Mutations in a nanobody designed against 50S ribosomal protein L18

The target is 50S ribosomal protein L18 from Hyphomicrobiaceae.

Target sequence, possibly a single domain: MNDPGFPMADTHTSATERLREITVNGRATRTTAATLAGLVVEQGFAEGRVATAVNGDFVAERARAAARLRDGDNVEILSVRQGG

Starting nanobody, numbered sequentially along the chain: EVQLVESGGGLVKPGGSLRLSCAASGFTISTYVTAWFRQAPGKEREFVSAIFLSGSTYYADSVKGRFTISRDNAKNSLYLQMNSLRAEDTAVYYCARFGPGRGGLPGDAYDYWGQGTLVTVSS

The predicted pose of the binder on its target:
Amino acid sequence: MNDPGFPMADTHTSATERLREITVNGRATRTTAATLAGLVVEQGFAEGRVATAVNGDFVAERARAAARLRDGDNVEILSVRQGG
Amino acid sequence: EVQLVESGGGLVKPGGSLRLSCAASGFTISTYVTAWFRQAPGKEREFVSAIFLSGSTYYADSVKGRFTISRDNAKNSLYLQMNSLRAEDTAVYYCARFGPGRGGLPGDAYDYWGQGTLVTVSS
Repeated sequence: MNDPGFPMADTHTSATERLREITVNGRATRTTAATLAGLVVEQGFAEGRVATAVNGDFVAERARAAARLRDGDNVEILSVRQGG
Repeated sequence: EVQLVESGGGLVKPGGSLRLSCAASGFTISTYVTAWFRQAPGKEREFVSAIFLSGSTYYADSVKGRFTISRDNAKNSLYLQMNSLRAEDTAVYYCARFGPGRGGLPGDAYDYWGQGTLVTVSS
């Protein structure tokens, strides 16, 4: 059982993705991304040039694909790398 | 007006320690991600460390285990404790505030920067 804390429009239509209401860098954001990795790309960041946190806790790049987003999550996406 | 003022730079021998401070004004330091960057002569500015709202921290590989970022919310200040200093740590060190994104696309995510404090590691 891995339901989020809030009911959402729950459809099994294969083309429909769930809308989540989250905060990204202090701004209210609606997203259909299921994971932090998807969100990073959706928001236009280069995946290897950012550090990310969910609810204030750092999430390493290779862990982002497994980090599922839920309604009410607070996400920070920081630019942290310069070539090298 | 938002300002960040670094201090604590100086000349130190290899293997030595130095503690940098960044006094923040015009905002509450605990409500933003804040970070240290550095720029060595002739090189591009590079990320050193950040502290997130929860207090979790992130470090560039080159400084892990030697540098510790922290903040003191009562003094509205950010710190960088630098131990086991090496010649390659010689740089101007800047603190920066991570700002909200400007609409749409990620731009420069750090909206305010200090003027920098020079650290020289030399025998």

Every structure and binding outcome described here is a computational prediction, not a measurement.

1. The F98S variant is predicted to bind the target worse than the starting nanobody. Binder Phe98, in CDR3, rests against target Asn25, Ile77 and Leu78, whereas the serine design has no reliable modelled placement. A small polar side chain probably cannot cover this largely hydrophobic patch. The starting nanobody remains the parent sequence, the best so far and the basis for comparison.

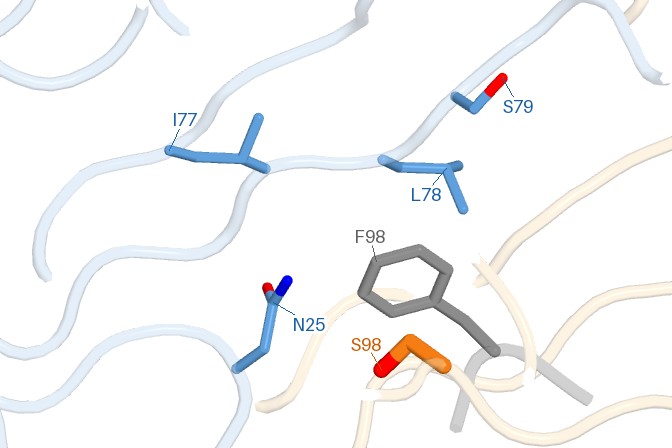
F98S beside target Asn25, Ile77, Leu78 and Ser79, with the old side chain gray, the new one orange and target residues blue. Here and below, any dashes link polar atoms that lie close in one sampled model; some don't hold up in repeat predictions, and the text doesn't count them.

2. For Y58N with G101S, the predicted consequence is that binding worsens. In the parent sequence, CDR2 Tyr58 lies against target Ala51, Phe58 and Val80, and the backbone of CDR3 Gly101 hydrogen-bonds to target Arg27. The variant cannot be placed with confidence. Losing the ring or restricting the loop's backbone could each be responsible, and neither mutation is kept.

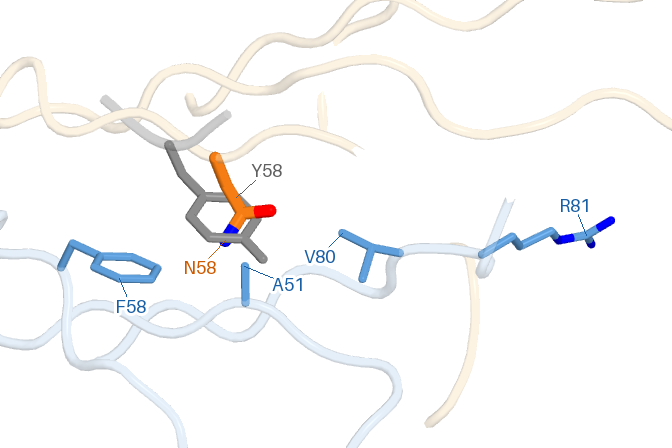
Y58N with target Ala51, Phe58, Val80 and Arg81.

3. If the binder undergoes Y58M and P106E, its complex with the target is expected to form less readily. These remove the ring next to target Phe58 and the CDR3 proline that meets target Phe45, and no dependable arrangement emerges. Methionine may be a poor substitute for a flat ring, or glutamate may be unwelcome on a nonpolar surface. The parent sequence stands.

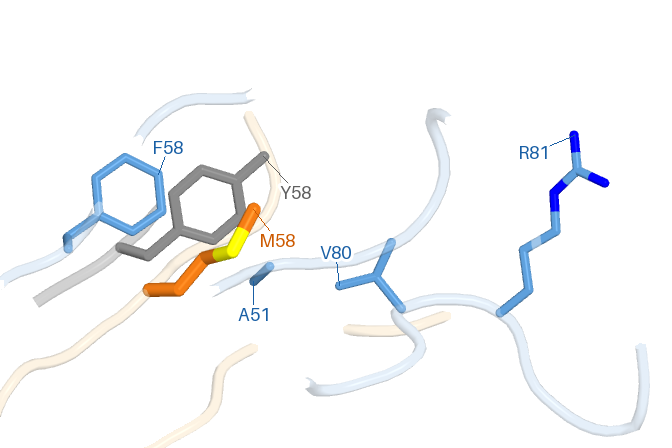
Y58M with target Ala51, Phe58, Val80 and Arg81.

4. The variant with S56R and Y110N is predicted to bind worse. Both original residues hydrogen-bond to the target backbone: CDR2 Ser56 to Gly56, and CDR3 Tyr110 to Ser79, which it also leans on. The new contacts are uncertain, but arginine may be too long for the first bond and asparagine too short for the second. Both mutations are dropped.

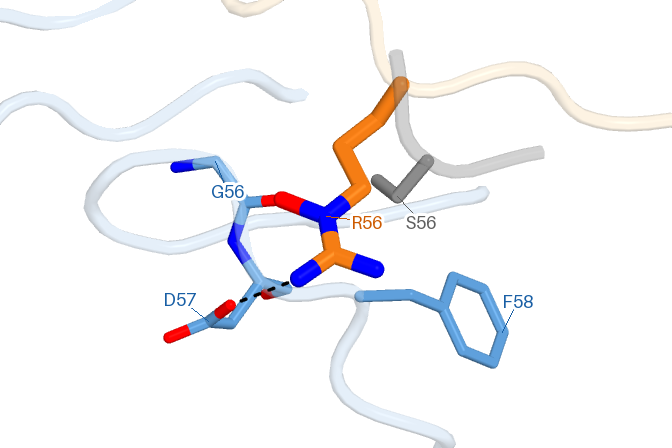
S56R near target Gly56, Asp57 and Phe58.

5. With A50W and P106D, computed binding worsens. Binder Ala50, in CDR2, only grazes target Leu78, while binder Pro106 sits against target Phe45. The variant has no trustworthy binding geometry. Tryptophan could crowd a space suited to alanine, and aspartate could bring a charge against the aromatic ring, but the effects cannot be separated. The parent sequence is unchanged.

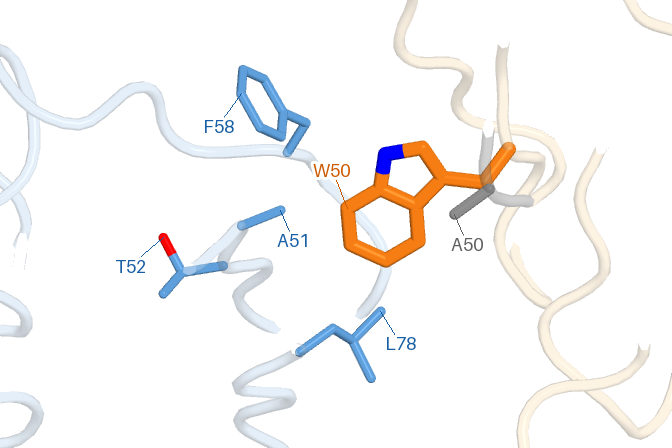
A50W with target Ala51, Thr52, Phe58 and Leu78.

6. If the binder takes F98L and P100A, the complex is predicted to form more readily. In CDR3, Leu98 only brushes target Asn25, Ile77 and Leu78, where phenylalanine packs closely, while Ala100 settles against target Arg27, which proline hardly reaches. The binder also shifts: its Tyr32 gains a hydrogen bond to target Arg27, and framework Phe37 and Arg45 meet target Arg81 and Gln82, respectively. Binder Ser54 loses its packing against target Gly56. The smaller side chains may allow a better overall fit, though neither earns the credit alone. This design becomes the parent sequence.

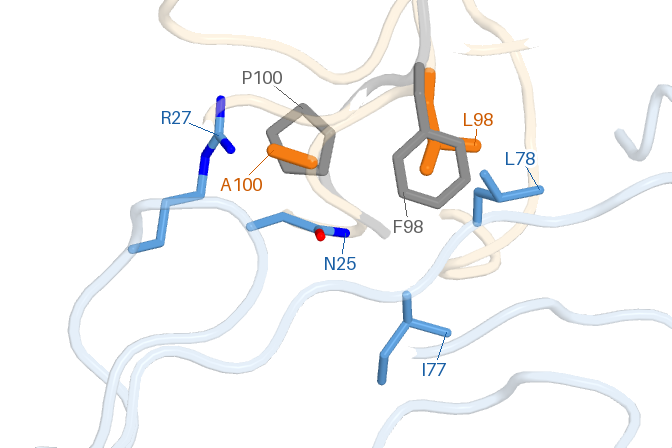
F98L and P100A with target Asn25, Arg27, Ile77 and Leu78, the old binder superimposed on the new pose.

7. The variant with V33E and S56H is predicted to bind far worse. CDR1 Val33 lightly contacts target Asn25, Ile77 and Leu78, and binder Ser56 now lies against target Phe58. No convincing complex is modelled after mutation. Burying a glutamate beside hydrophobic residues is a plausible cost, as is the bulk of histidine. Neither mutation carries forward.

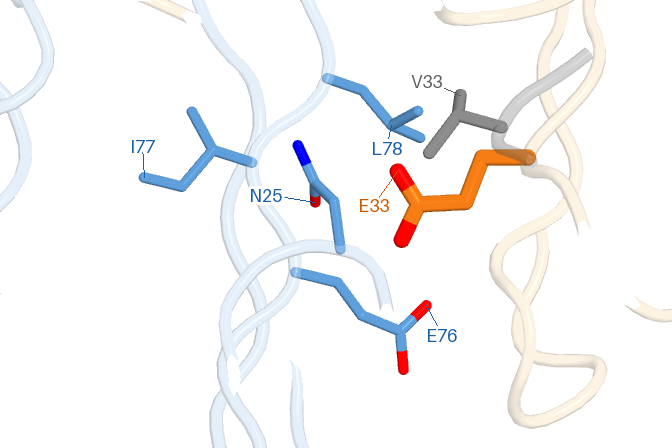
V33E with target Asn25, Glu76, Ile77 and Leu78.

8. The predicted consequence of F52R is that binding worsens sharply. CDR2 Phe52 spans target Ala53, Phe58, Glu76, Ile77 and Leu78, mostly strand residues, and the arginine design finds no reliable position. Although arginine could in principle pair with target Glu76, the result suggests that this surface needs broad nonpolar coverage. The parent sequence keeps Phe52.

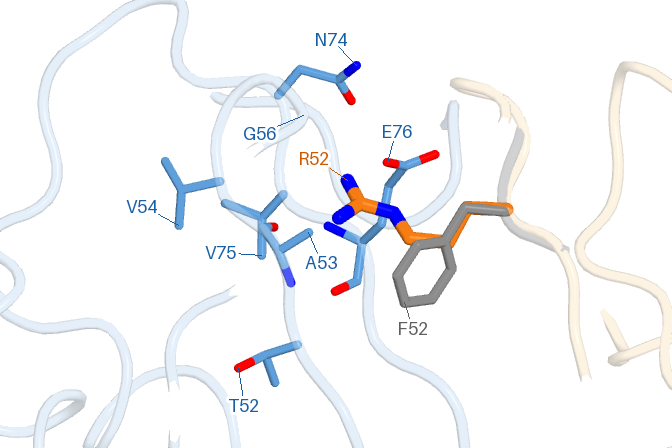
F52R, overlaid on the earlier design's pose, near target residues including Ala53, Gly56, Asn74 and Glu76.

9. If the binder undergoes V33I and L53I, the complex is expected to form more readily. Binder Ile33 keeps valine's light contacts and adds one with target Glu76. CDR2 Ile53 retains leucine's packing against target Asn25 and its backbone hydrogen bond to target Glu76, and now packs against that glutamate too. Binder Tyr32 loses its bond to target Arg27, and binder Phe52 its packing with target Ile77. A closer fit around Glu76 may outweigh these losses. Both mutations enter the parent sequence.

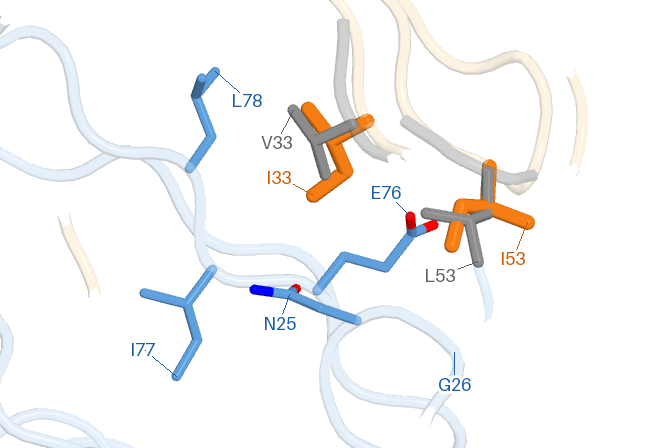
L53I and V33I with target Asn25, Gly26, Glu76, Ile77 and Leu78.

10. The L98M variant is predicted to bind better. Where binder Leu98 only skims target Asn25, Ile77 and Leu78, Met98 packs against target Phe45 and Leu78. The gain belongs to this one mutation, probably because a longer, flexible, unbranched side chain can reach both hydrophobic residues. Met98 joins the parent sequence.

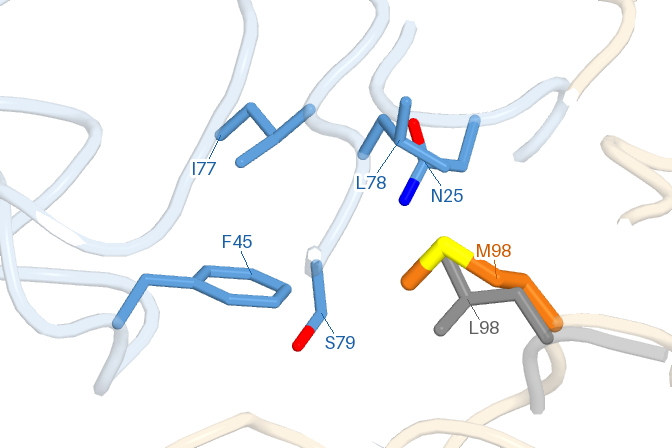
L98M with target Asn25, Phe45, Ile77, Leu78 and Ser79.

11. For F52V with G103Y, modelled binding worsens greatly. Binder Val52 still meets target Glu76 and Leu78 but gives up the ring's contacts with target Ala51 and Ala53. In CDR3, Tyr103 trades glycine's faint contacts with target Gly44, Phe45 and Gly84 for faint ones with Gln43 and Gly44. Binder Phe37, Ile53 and Tyr110 also lose packing against target Arg81, Glu76 and Gln82, respectively. The missing ring is a likely cause, though the added tyrosine may contribute. Both mutations are discarded.

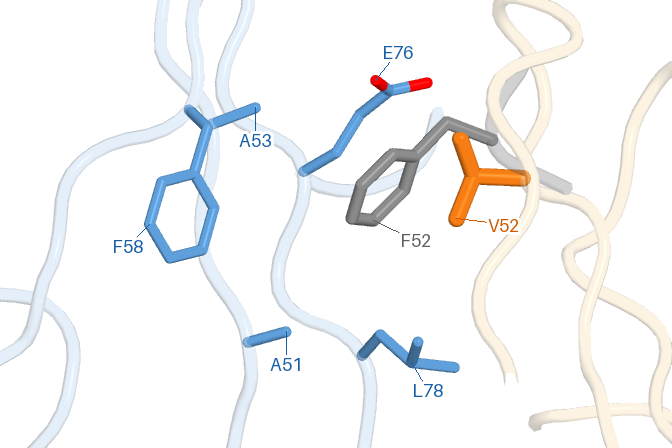
F52V with target Ala51, Ala53, Phe58, Glu76 and Leu78.

12. If the binder takes I33N and S54A, the complex is predicted to form far less readily. In the current parent sequence, Ile33 packs against target Asn25 and Leu78, and CDR2 Ser54 hydrogen-bonds to target Glu76 through both backbone and side chain. The variant's placement is unresolved. Making the first position polar or removing the second's hydroxyl could explain the loss, and neither mutation is retained.

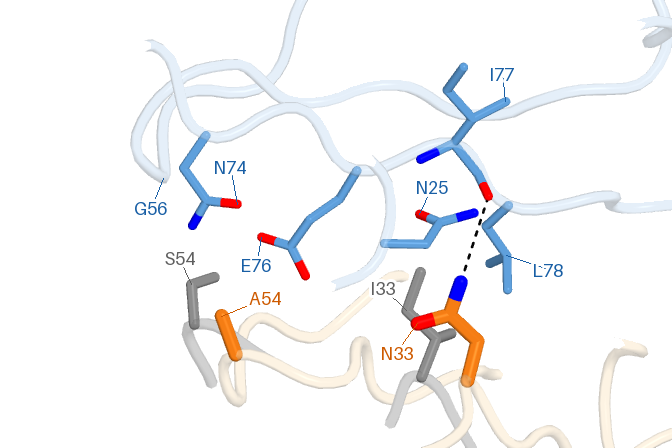
I33N and S54A near target residues including Asn25, Gly56, Glu76 and Leu78.

13. The G107Y variant is predicted to bind about as well as the parent sequence. CDR3 Gly107 just reaches target Gly84, and tyrosine makes no consistent target contact. The position seems peripheral enough to accept a large ring without benefiting from it. The mutation is not adopted.

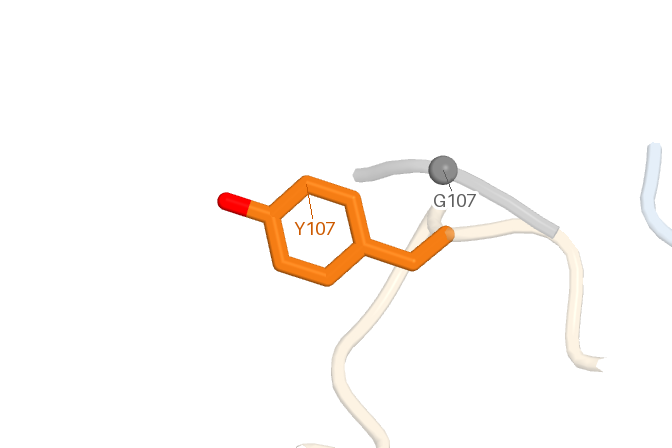
G107Y, with no target residue close enough to be drawn.

14. With I53L and L105G, predicted binding holds about level. Binder Leu53 reproduces isoleucine's packing against target Asn25 and Glu76 and its backbone bond to the latter. In CDR3, Gly105 exchanges leucine's marginal contact with target Gln43 for one with target Gly44, suggesting that this side chain adds little. The parent sequence stays as it is.

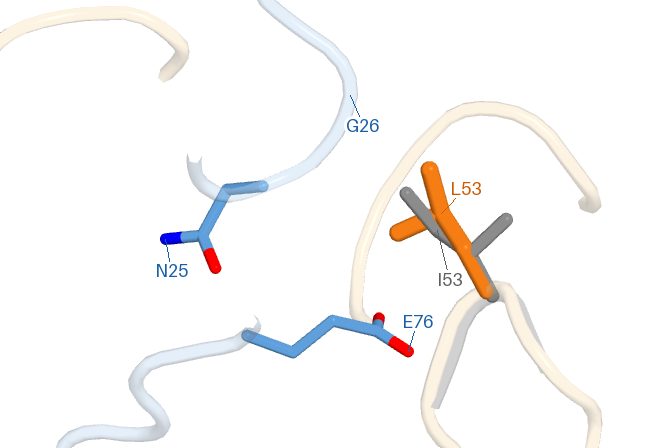
I53L with target Asn25, Gly26 and Glu76.

15. If the binder undergoes T31S and I53L, the complex is expected to form about as readily. CDR1 Thr31 grazes target Arg27, serine has no persistent contact, and binder Leu53 again matches isoleucine. The two isomers appear interchangeable, which hints that V33I matters more in design 9, although it is not tested alone. The parent sequence is retained.

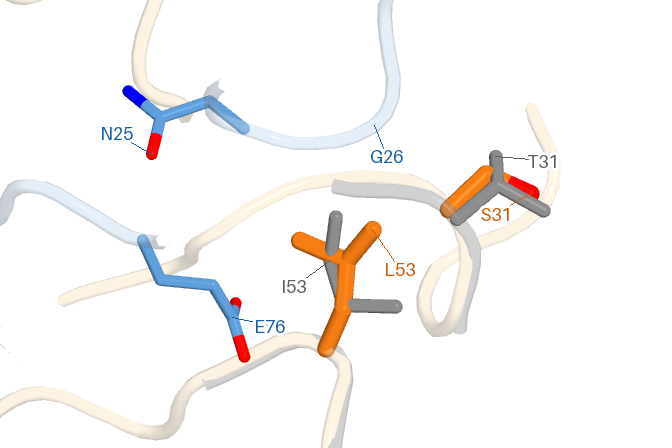
I53L and T31S with target Asn25, Gly26 and Glu76.

16. The T31V variant is predicted to bind about equally well. Valine replaces the hydroxyl of binder Thr31 with a methyl group and loses the slight contact with target Arg27. The hydroxyl therefore seems dispensable, as expected at the rim of an interface. The parent sequence keeps threonine.

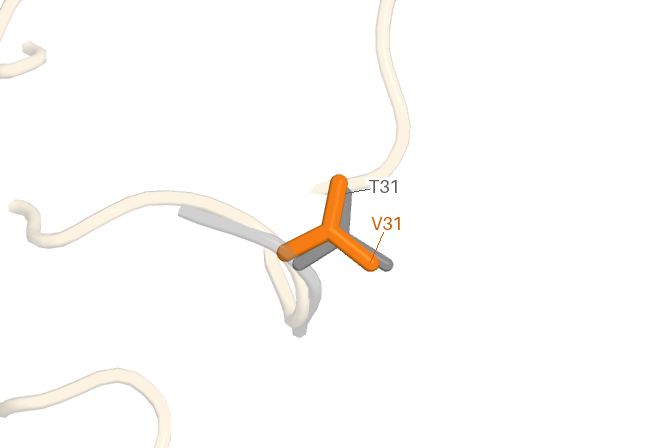
T31V, with no target residue near enough to appear.

17. The computed consequence of I53Y with Y110H is that binding worsens greatly. Binder Ile53 fits against target Asn25 and Glu76, while binder Tyr110 contacts target Ser79 and Gln82 and hydrogen-bonds to the Ser79 backbone. The variant cannot be positioned reliably. Tyrosine may be too bulky at the first site, or histidine too short at the second. Neither mutation is kept.

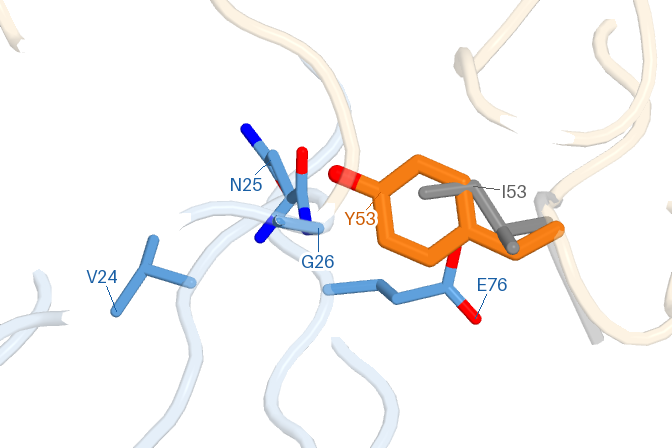
I53Y, overlaid on the earlier design's pose, with target Val24, Asn25, Gly26 and Glu76.

18. If the binder takes Y58H and M98S, the complex is predicted to form less readily. Binder His58 keeps tyrosine's contacts with target Ala51 and Phe58 but loses Leu78. Binder Ser98 makes no stable contact, whereas methionine bridges target Phe45 and Leu78. Binder Ala100 gains a backbone hydrogen bond to target Asn25 and packing against target Phe45, apparently too little to offset the reduced coverage of Leu78. The parent sequence stands.

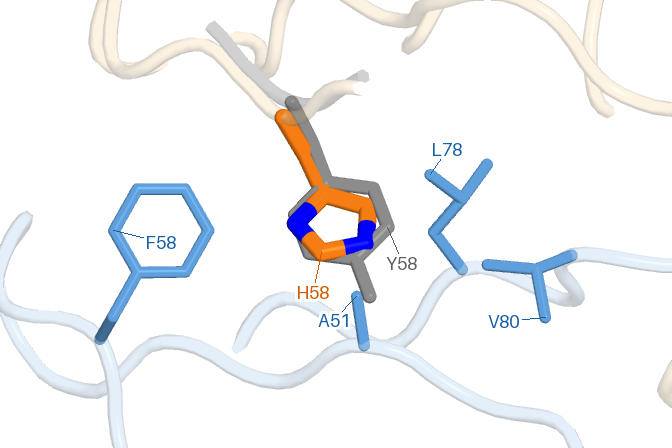
Y58H with target Ala51, Phe58, Leu78 and Val80.

The best overall is design 10, which carries V33I, L53I, F98M and P100A relative to the starting nanobody. It is predicted to bind far better than the start, and its interface is modelled with confidence.

Its sequence is: EVQLVESGGGLVKPGGSLRLSCAASGFTISTYITAWFRQAPGKEREFVSAIFISGSTYYADSVKGRFTISRDNAKNSLYLQMNSLRAEDTAVYYCARMGAGRGGLPGDAYDYWGQGTLVTVSS

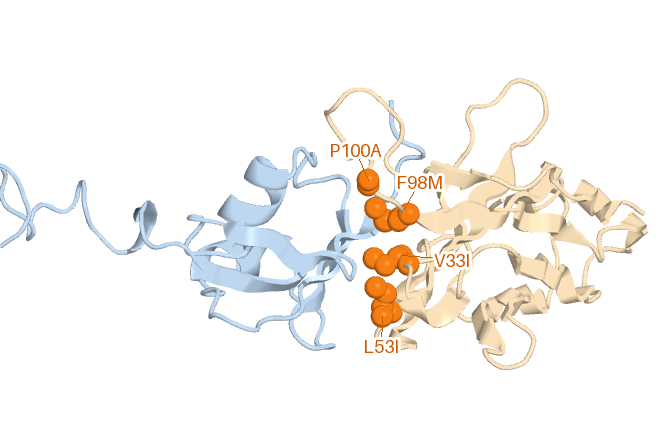
The whole final complex, with the target pale blue, the binder pale orange and side chains that differ from the start as orange spheres.

The predictions favor a binder that covers the target's strands around Leu78 with nonpolar side chains. Binder Ile33, Phe47, Ala50, Phe52, Tyr58 and Met98 all converge on that leucine. Single mutations give the clearest support to two of them. Position 52 favors phenylalanine, whose ring also reaches target Ala51 and Ala53. Position 98 favors a hydrophobic side chain, with methionine outperforming leucine and extending to target Phe45. Paired mutations suggest, less firmly, an aliphatic residue at binder position 33, a small one at 50, leucine or isoleucine at 53, and tyrosine at 58. Alanine at 100 is supported only together with F98L.

Around this core, the favored design makes hydrogen bonds from binder Ser54 and the Ile53 backbone to target Glu76, and from binder Tyr32 to target Arg27. Binder Ser56, Gly104 and Tyr110 bond to the target backbone at Gly56, Gly44 and Ser79, respectively. The framework takes part as well, with Phe37, Arg45 and Trp113 gathered around target Gln82.

The predictions disfavor arginine at binder position 52 and serine at 98. On the weaker evidence of paired mutations, they also argue against valine at 52, polar residues at 33, large rings at 50 or 53, acidic residues at 106, and replacing Ser54, Ser56, Tyr58 or Tyr110. Binder positions 31, 105 and 107 tolerate the substitutions tried but offer no predicted gain.